# An antibody Fv against a CENP-V/GFA domain-containing protein

The starting design was an antibody Fv whose heavy and light chains sat on neighbouring patches of a eukaryotic CENP-V/GFA domain-containing protein. All structures and outcomes here were computed, so they are plausible predictions that no experiment has checked.

Target: MSASGTYVCLCNAVGFELTGEPALACYCHCNTCRVYGGAPARVGAYSPEQFKLTKGSANLISYESGPGKIRNSCKTCGSMIYHILPNGLAVPPLGGVKWASDGVPVVPTMHIWYGDKGLEEANDDFIKYDGFPAGFA

Starting design: VH: EVKLVESGGGLVKPGGSLKLSCTASGISVSNFGISWVRQIPEKRLEWVASIYPRGDIYYPDSVKGRFTISRDNVRNILYLQMSSLRSEDTALYYCARAYDFDYWGQGTLVTVSS VL: DIVMTQAAFSNPVTLGTSASISCRSTKSLPEFFGLYPLYWYLQKPGQSPQLLIYQSRYRASGVPDRFSSSGSGTDFTLRISRVEAEDVGVYYCAQNNGESYTFGGGTKLEIK

Predicted structure:
Amino acid sequence: MSASGTYVCLCNAVGFELTGEPALACYCHCNTCRVYGGAPARVGAYSPEQFKLTKGSANLISYESGPGKIRNSCKTCGSMIYHILPNGLAVPPLGGVKWASDGVPVVPTMHIWYGDKGLEEANDDFIKYDGFPAGFA
Amino acid sequence: EVKLVESGGGLVKPGGSLKLSCTASGISVSNFGISWVRQIPEKRLEWVASIYPRGDIYYPDSVKGRFTISRDNVRNILYLQMSSLRSEDTALYYCARAYDFDYWGQGTLVTVSS
Amino acid sequence: DIVMTQAAFSNPVTLGTSASISCRSTKSLPEFFGLYPLYWYLQKPGQSPQLLIYQSRYRASGVPDRFSSSGSGTDFTLRISRVEAEDVGVYYCAQNNGESYTFGGGTKLEIK
């Protein structure tokens, strides 16, 4: 089964591939995402079967930013690689993903944790949830 | 290699106090949550405390107000301060990496008996 | 208050055959995209518990693929295909509802 998207960090030490549709594709405005990345995070939520580290799992530095929420970065270059939600889903930033030429890129369809947002106001017609969408949390 | 080593168990009288330690290596208590889980001999496991890197602390009602979890990030040690001990607190006390309990220590035995 | 219930013993099994261990919660566990906050642990004789299954589905690192988990809502099952002598021990289920953990009483796996 071929990947629908691939990624390598700035120093090429860590990489992953994505397969299939994420459970959620969004901008996350939670305080932790804004602190970690400097802006609302553009992410997709994938099952462990859909998200696969292709190299460099030993080159990660990890921080549990909340109960069951683990943030993983490249320990060499500092690139954000992915975080894990308490339910086990993997959540990589999608901005640097290279999508398969015969596939459809994953694009956000909503804002989550919008009640946490900083100074930015989203100027789109996407649904804006104060936390997770209903049934997700 | 992740290693968690408990110490400080022993015999204590009801109403007494005891402080347990969990020395961690291969993981950082400043980066990962750590929990205390106890096992009454030949019986059920019971979670008793968790502390997470940003300071979230949780206890079940059975120990709330009597047990205090804390850590020393510099020495990479987790503590459990137990007070007002009762006979039902007799157990083997493990430390484990929090949330999934994917790494466990060997346990330290606490016996509360007159 | 969520109580996790397990039978104290499994039916004894012959080496190389399948075993199933059941776990029931008093309330439906919350579902997130097909995943439940349900965990399985094995405690071999004289050892600390070890994680087998997390989030009702995923095997922990190093756990053989003959271990699997199924179930939903209040009823969950751990299945062990091709039981080996090293599988002897007590199997615990547990739930994590975000703020607290509760364990089942454990099920002892016996070999004929």

Residues are numbered sequentially along each chain, rather than by an antibody scheme. Heavy-chain CDR-H1 and CDR-H2 lay along the target strand from S62 to S65, with heavy-chain N31 and G33 hydrogen-bonding to target E64 through their backbones. Heavy-chain Y99, in CDR-H3, rested on target loop residues P67, G68 and P86. Light-chain CDR-L1 covered target A23, N87, L89 and F136, while CDR-L2 reached P48, E49 and P86.

## The light-chain loops and CDR-H2

In round 1, light-chain R57K was predicted to bind about as tightly as the starting design, which remained the baseline. The CDR-L2 arginine had formed a salt bridge with target E49, whereas the lysine only grazed it. This suggested that the bridge contributed little, at least while a positive charge stayed nearby.

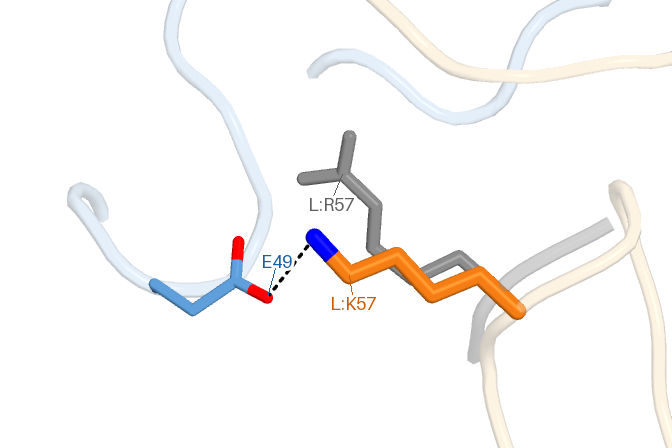
Light-chain R57K beside target E49, with the old side chain gray, the new one orange and target residues blue. The close-ups each come from a single predicted structure, whose polar contacts are dashed; a bond that most other predictions lack is treated as absent in the text.

Round 2 tried light-chain L35P/R57S, which was predicted to bind far more weakly. L35 in CDR-L1 had rested against target L89, and R57 had paired with E49, but the variant could not be placed reliably. Proline may have distorted the loop, and serine removed the charge; the two effects could not be separated.

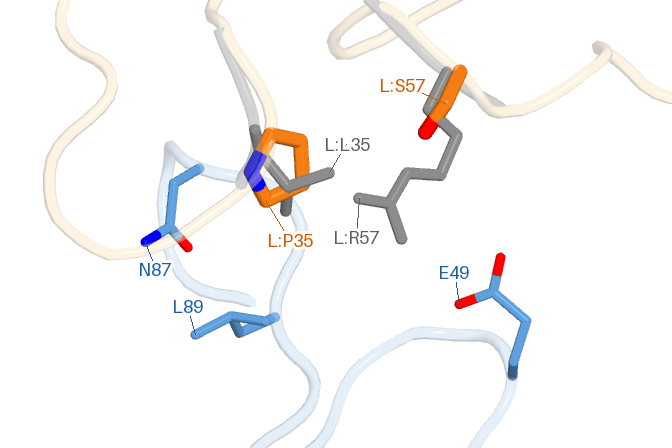
Light-chain L35P/R57S laid onto the baseline pose, near target E49, N87 and L89.

Round 3 combined heavy-chain R54G/D56E with light-chain Y58L, and binding was predicted to be much weaker, again without a dependable pose. In CDR-H2, R54 had hydrogen-bonded to target T32 and lain against Y63 and S65, while D56 skimmed P67. Light-chain Y58 had covered target P48. Stripping the long arginine down to glycine was a plausible cause, though this round could not establish it.

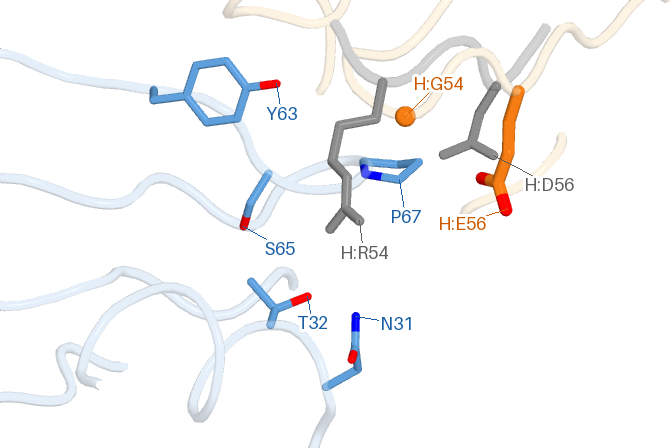
Heavy-chain R54G/D56E overlaid on the baseline pose, with target N31, T32, Y63, S65 and P67.

Light-chain F32Y/F33Y, in round 4, left predicted binding essentially unchanged and was not kept. Both CDR-L1 rings retained their partners: target N87 and F136 for position 32, and A23 and F136 for position 33. Y32 also reached target A137. The patch apparently accommodated the hydroxyls without gaining from them.

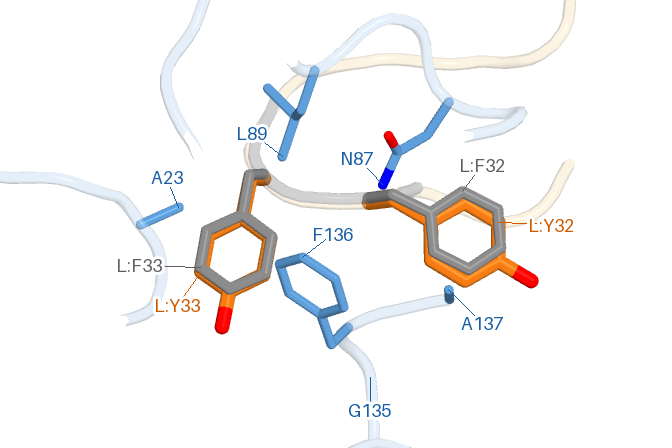
Light-chain F32Y/F33Y among target A23, N87, L89, G135, F136 and A137.

## CDR-H3 and the loops around it

With heavy-chain D100Y in round 5, the Fv was predicted to bind more tightly, and this became the baseline. The CDR-H3 aspartate had made no lasting contact. The tyrosine brushed target G68, I84, L85, P86 and G88, and neighbouring heavy-chain Y99 gained a hydrogen bond to the P86 backbone. Removing an acid from beside this largely nonpolar surface may have mattered as much as adding a ring.

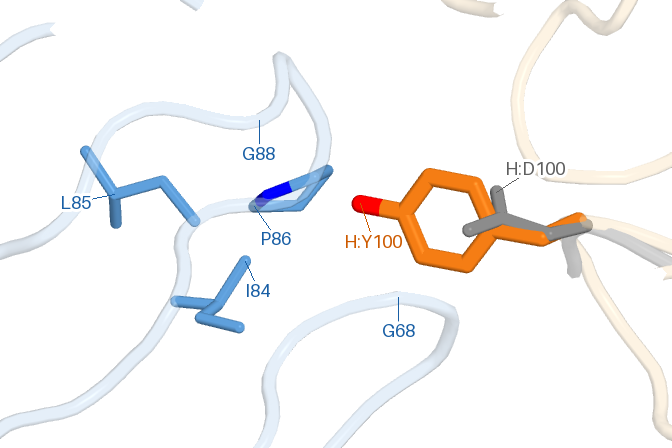
Heavy-chain D100Y beside target G68, I84, L85, P86 and G88.

Round 6 paired heavy-chain Y100R with light-chain F33Y and was predicted to bind about as well as the baseline, which stayed in place. The arginine brushed only target I84 and G88, and heavy-chain Y99 lost its hydrogen bond to P86. Light-chain Y33 kept the contacts with target A23 and F136. Neither a ring at heavy-chain 100 nor that hydrogen bond seemed essential.

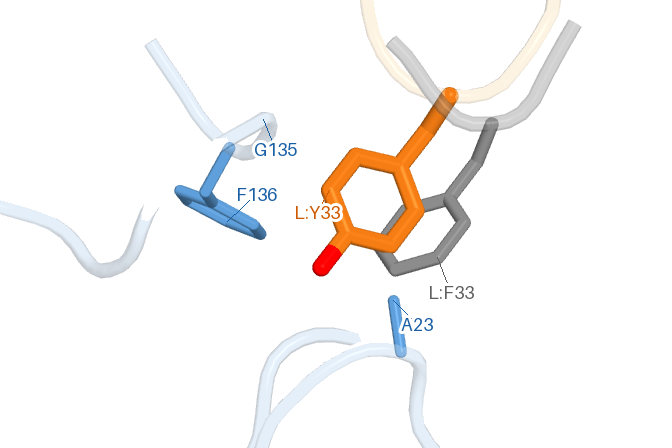
Light-chain F33Y near target A23, G135 and F136.

In round 7, heavy-chain Y52I/Y99D with light-chain Q55E was predicted to bind far more weakly, and no convincing pose emerged. Heavy-chain Y52 had lain on target E64 and P67, and Y99 on P67, G68 and P86. Light-chain Q55 had touched target N87 and hydrogen-bonded to the P86 backbone. The changes removed both rings and introduced acids, which ordinarily cannot donate to a backbone carbonyl. Any of them could have been responsible.

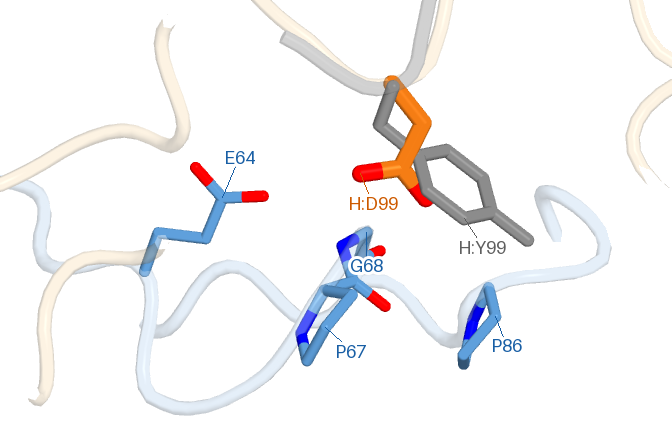
Heavy-chain Y99D placed on the baseline pose, with target E64, P67, G68 and P86.

Round 8, light-chain F33H/G98N, made no appreciable difference to predicted binding and was set aside. The histidine let go of target A23 and F136, and the CDR-L3 asparagine lost the glycine's faint contact with P67. Meanwhile, heavy-chain Y58 and light-chain E99 settled against P67. Either they compensated, or the phenylalanine's contacts had been worth little.

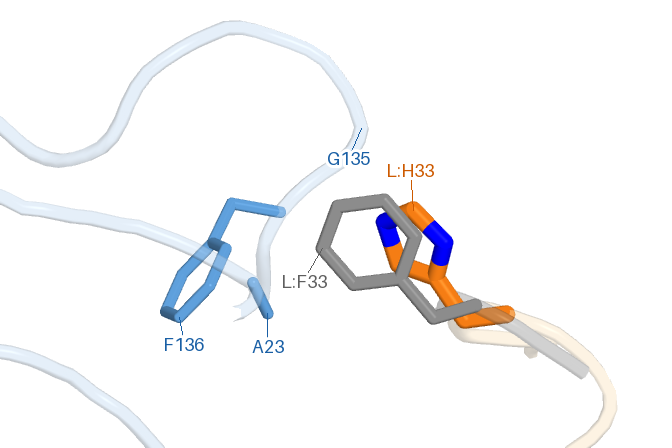
Light-chain F33H near target A23, G135 and F136.

Heavy-chain Y100R returned in round 9 alongside light-chain F32Y, and predicted binding again matched the baseline, so neither was kept. The arginine behaved as before, brushing target I84 and G88 while the hydrogen bond from heavy-chain Y99 disappeared. Light-chain position 32 stayed on target G135 and F136 but traded L89 for A137, an apparently even exchange.

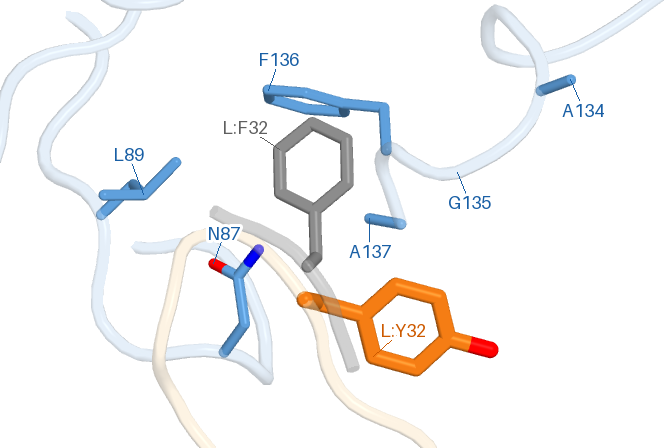
Light-chain F32Y with target N87, L89, A134, G135, F136 and A137.

## The surfaces around target P67 and F136

Round 10 introduced heavy-chain Y58T/Y99R, which was predicted to bind more weakly. Y58 in CDR-H2 had only skimmed target P67, and threonine lost even that. R99 still lay on target P67 and G68 but gave up both the packing and the hydrogen bond at P86. This larger loss made position 99 the likelier cause.

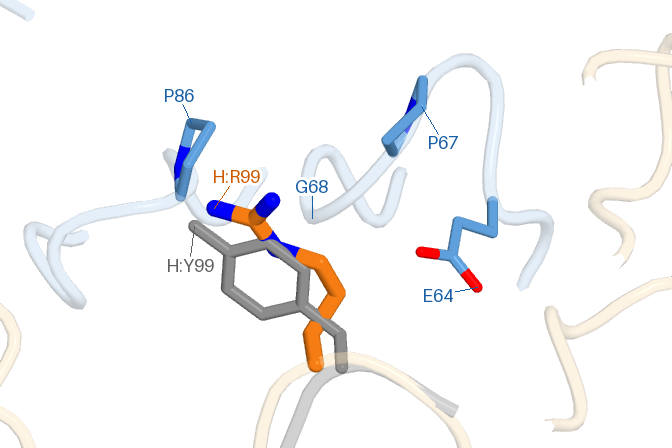
Heavy-chain Y99R beside target E64, P67, G68 and P86.

For heavy-chain Y52D with light-chain F33R, in round 11, the prediction was much weaker binding, with no reliable pose. The aspartate replaced a ring lying on target E64 and P67, potentially setting acid against acid. The arginine brought charge to nonpolar target A23 and F136. Because light-chain 33 had tolerated other substitutions, heavy-chain 52 was the stronger suspect, though it was never changed alone.

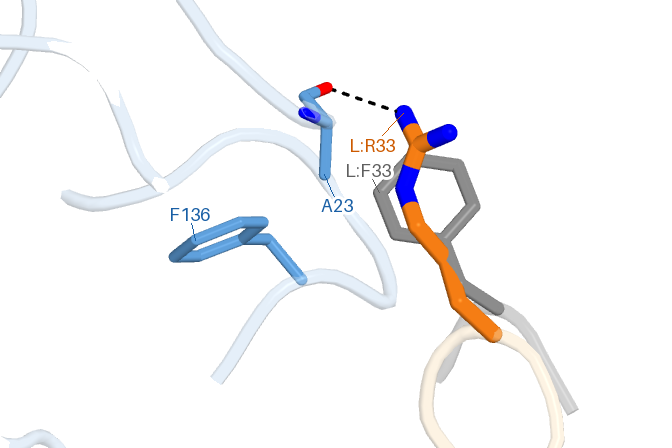
Light-chain F33R superimposed on the baseline pose, near target A23 and F136.

Round 12 tested light-chain F33L, which was predicted to bind much like the baseline and was not adopted. Leucine held on to target A23 but no longer reached F136. As with histidine, aromatic contact with F136 appeared dispensable from this position.

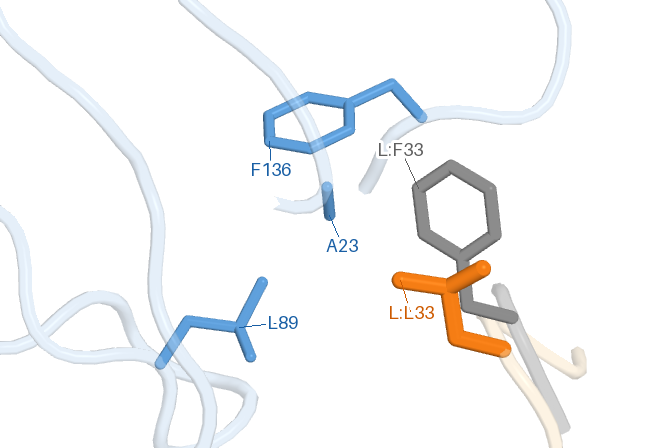
Light-chain F33L with target A23, L89 and F136.

Heavy-chain Y99R on its own, in round 13, was predicted to bind more weakly. It again kept target P67 and G68 while losing P86, showing that this change sufficed for a decline like that in round 10. The hydrogen bond had been lost without penalty in rounds 6 and 9, so the missing ring against the proline, or the added charge, was the more likely explanation.

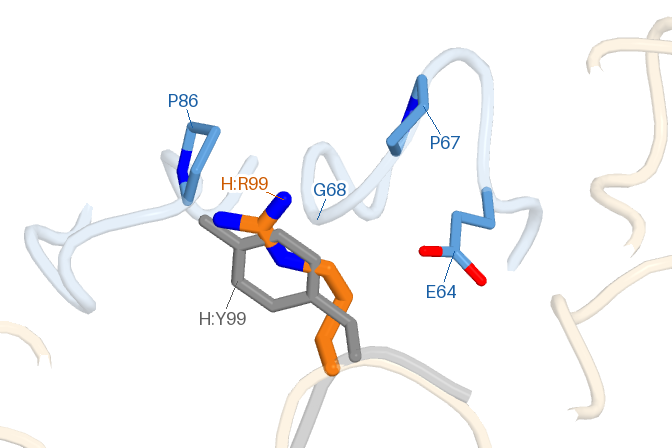
The single change heavy-chain Y99R, with target E64, P67, G68 and P86.

In round 14, heavy-chain R54I was predicted to bind far more weakly and yielded no trustworthy pose. The baseline arginine had stretched along target Y63 and S65. A short, branched isoleucine probably could not reproduce that reach or polar character, an inference that also fitted the glycine in round 3.

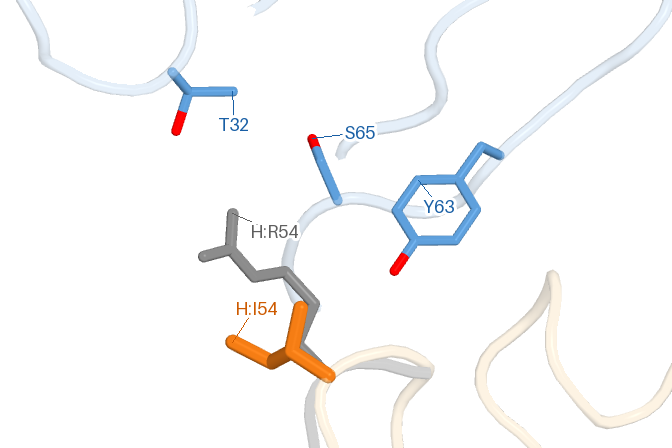
Heavy-chain R54I laid onto the baseline pose, near target T32, Y63 and S65.

## CDR-H3 and the light-chain face

Round 15 combined heavy-chain Y99W with light-chain Y36S/S100T; the variant was predicted to bind more tightly and became the baseline. Tryptophan preserved the packing on target P67, G68 and P86 and the hydrogen bond to the P86 backbone. Neither light-chain position made steady contact before or after. Elsewhere, heavy-chain Y58 settled on target P67, light-chain L35 met L89, and light-chain Y58 hydrogen-bonded to E49. The broader ring may have suited the prolines, but the light-chain changes could equally have helped by adjusting their loops.

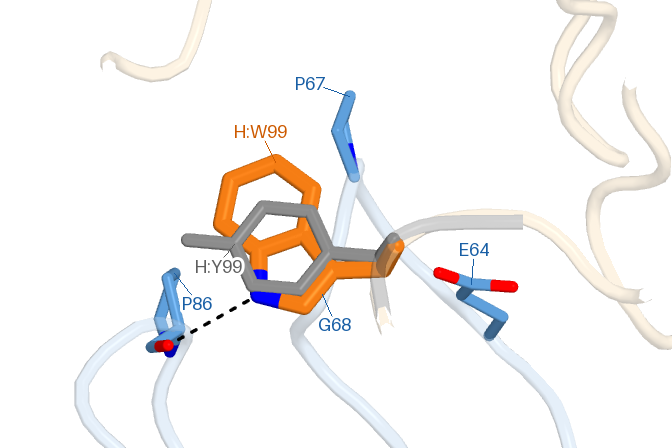
Heavy-chain Y99W against target E64, P67, G68 and P86.

Light-chain F32I/Y58L, in round 16, was predicted to bind more tightly still and was carried forward. I32 kept target L89 and F136 and exchanged G135 for N87. L58 stayed on target P48 but lost the tyrosine's contact and hydrogen bond with E49. Light-chain L35 shifted from target L89 to P48, and light-chain Q55 gained G88. Smaller aliphatic side chains may have let the loops seat better, although neither change could be credited individually. The result also argued against light-chain Y58L as the cause of the decline in round 3.

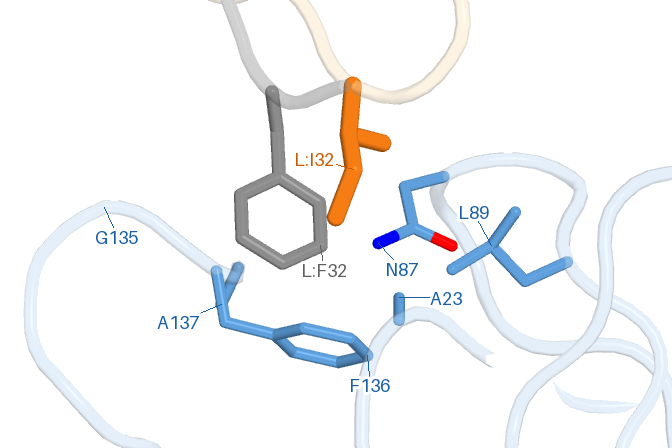
Light-chain F32I among target A23, N87, L89, G135, F136 and A137.

## What the target wants from a binder

The round 16 design was the best overall and was predicted to bind far more tightly than the start, with a confidently modelled interface. It carried heavy-chain Y99W/D100Y and light-chain F32I/Y36S/Y58L/S100T.

Final design: VH: EVKLVESGGGLVKPGGSLKLSCTASGISVSNFGISWVRQIPEKRLEWVASIYPRGDIYYPDSVKGRFTISRDNVRNILYLQMSSLRSEDTALYYCARAWYFDYWGQGTLVTVSS VL: DIVMTQAAFSNPVTLGTSASISCRSTKSLPEIFGLSPLYWYLQKPGQSPQLLIYQSRLRASGVPDRFSSSGSGTDFTLRISRVEAEDVGVYYCAQNNGETYTFGGGTKLEIK

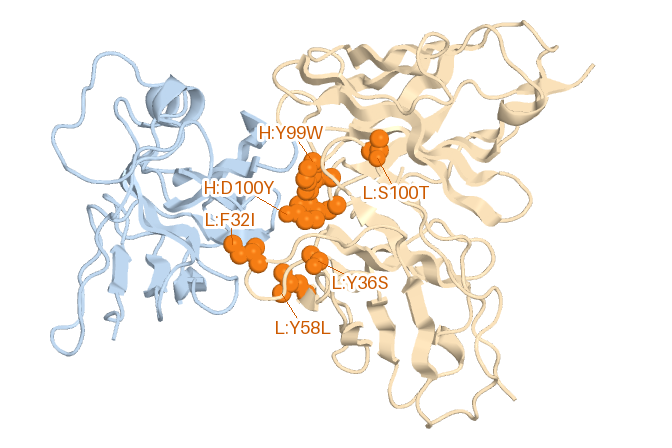
The final complex, with the target pale blue, the binder pale orange and side chains that differ from the start as orange spheres.

On the heavy chain, the predictions favored keeping the hydrogen bonds from N31 and G33 to the target strand, with arginine at 54 along target Y63 and S65 and, less certainly, tyrosine at 52 over E64 and P67. Position 99 was best served by a large aromatic side chain spanning target P67, G68 and P86. At 100, tyrosine was favored over aspartate, and arginine appeared comparable to tyrosine.

On the light chain, the predictions favored compact hydrophobic residues at 32 and 58, taken together, facing target L89 and F136 and target P48 respectively. The best design retained L35 and the Q55 hydrogen bond to the target P86 backbone. Position 33 was permissive, and 57 accepted either arginine or lysine opposite target E49.

The clearest changes to avoid were isoleucine at heavy-chain 54 and arginine at heavy-chain 99. Glycine at heavy-chain 54, proline at light-chain 35, and acids at heavy-chain 52, heavy-chain 99 or light-chain 55 were also suspect, although each was seen only in combination with other changes.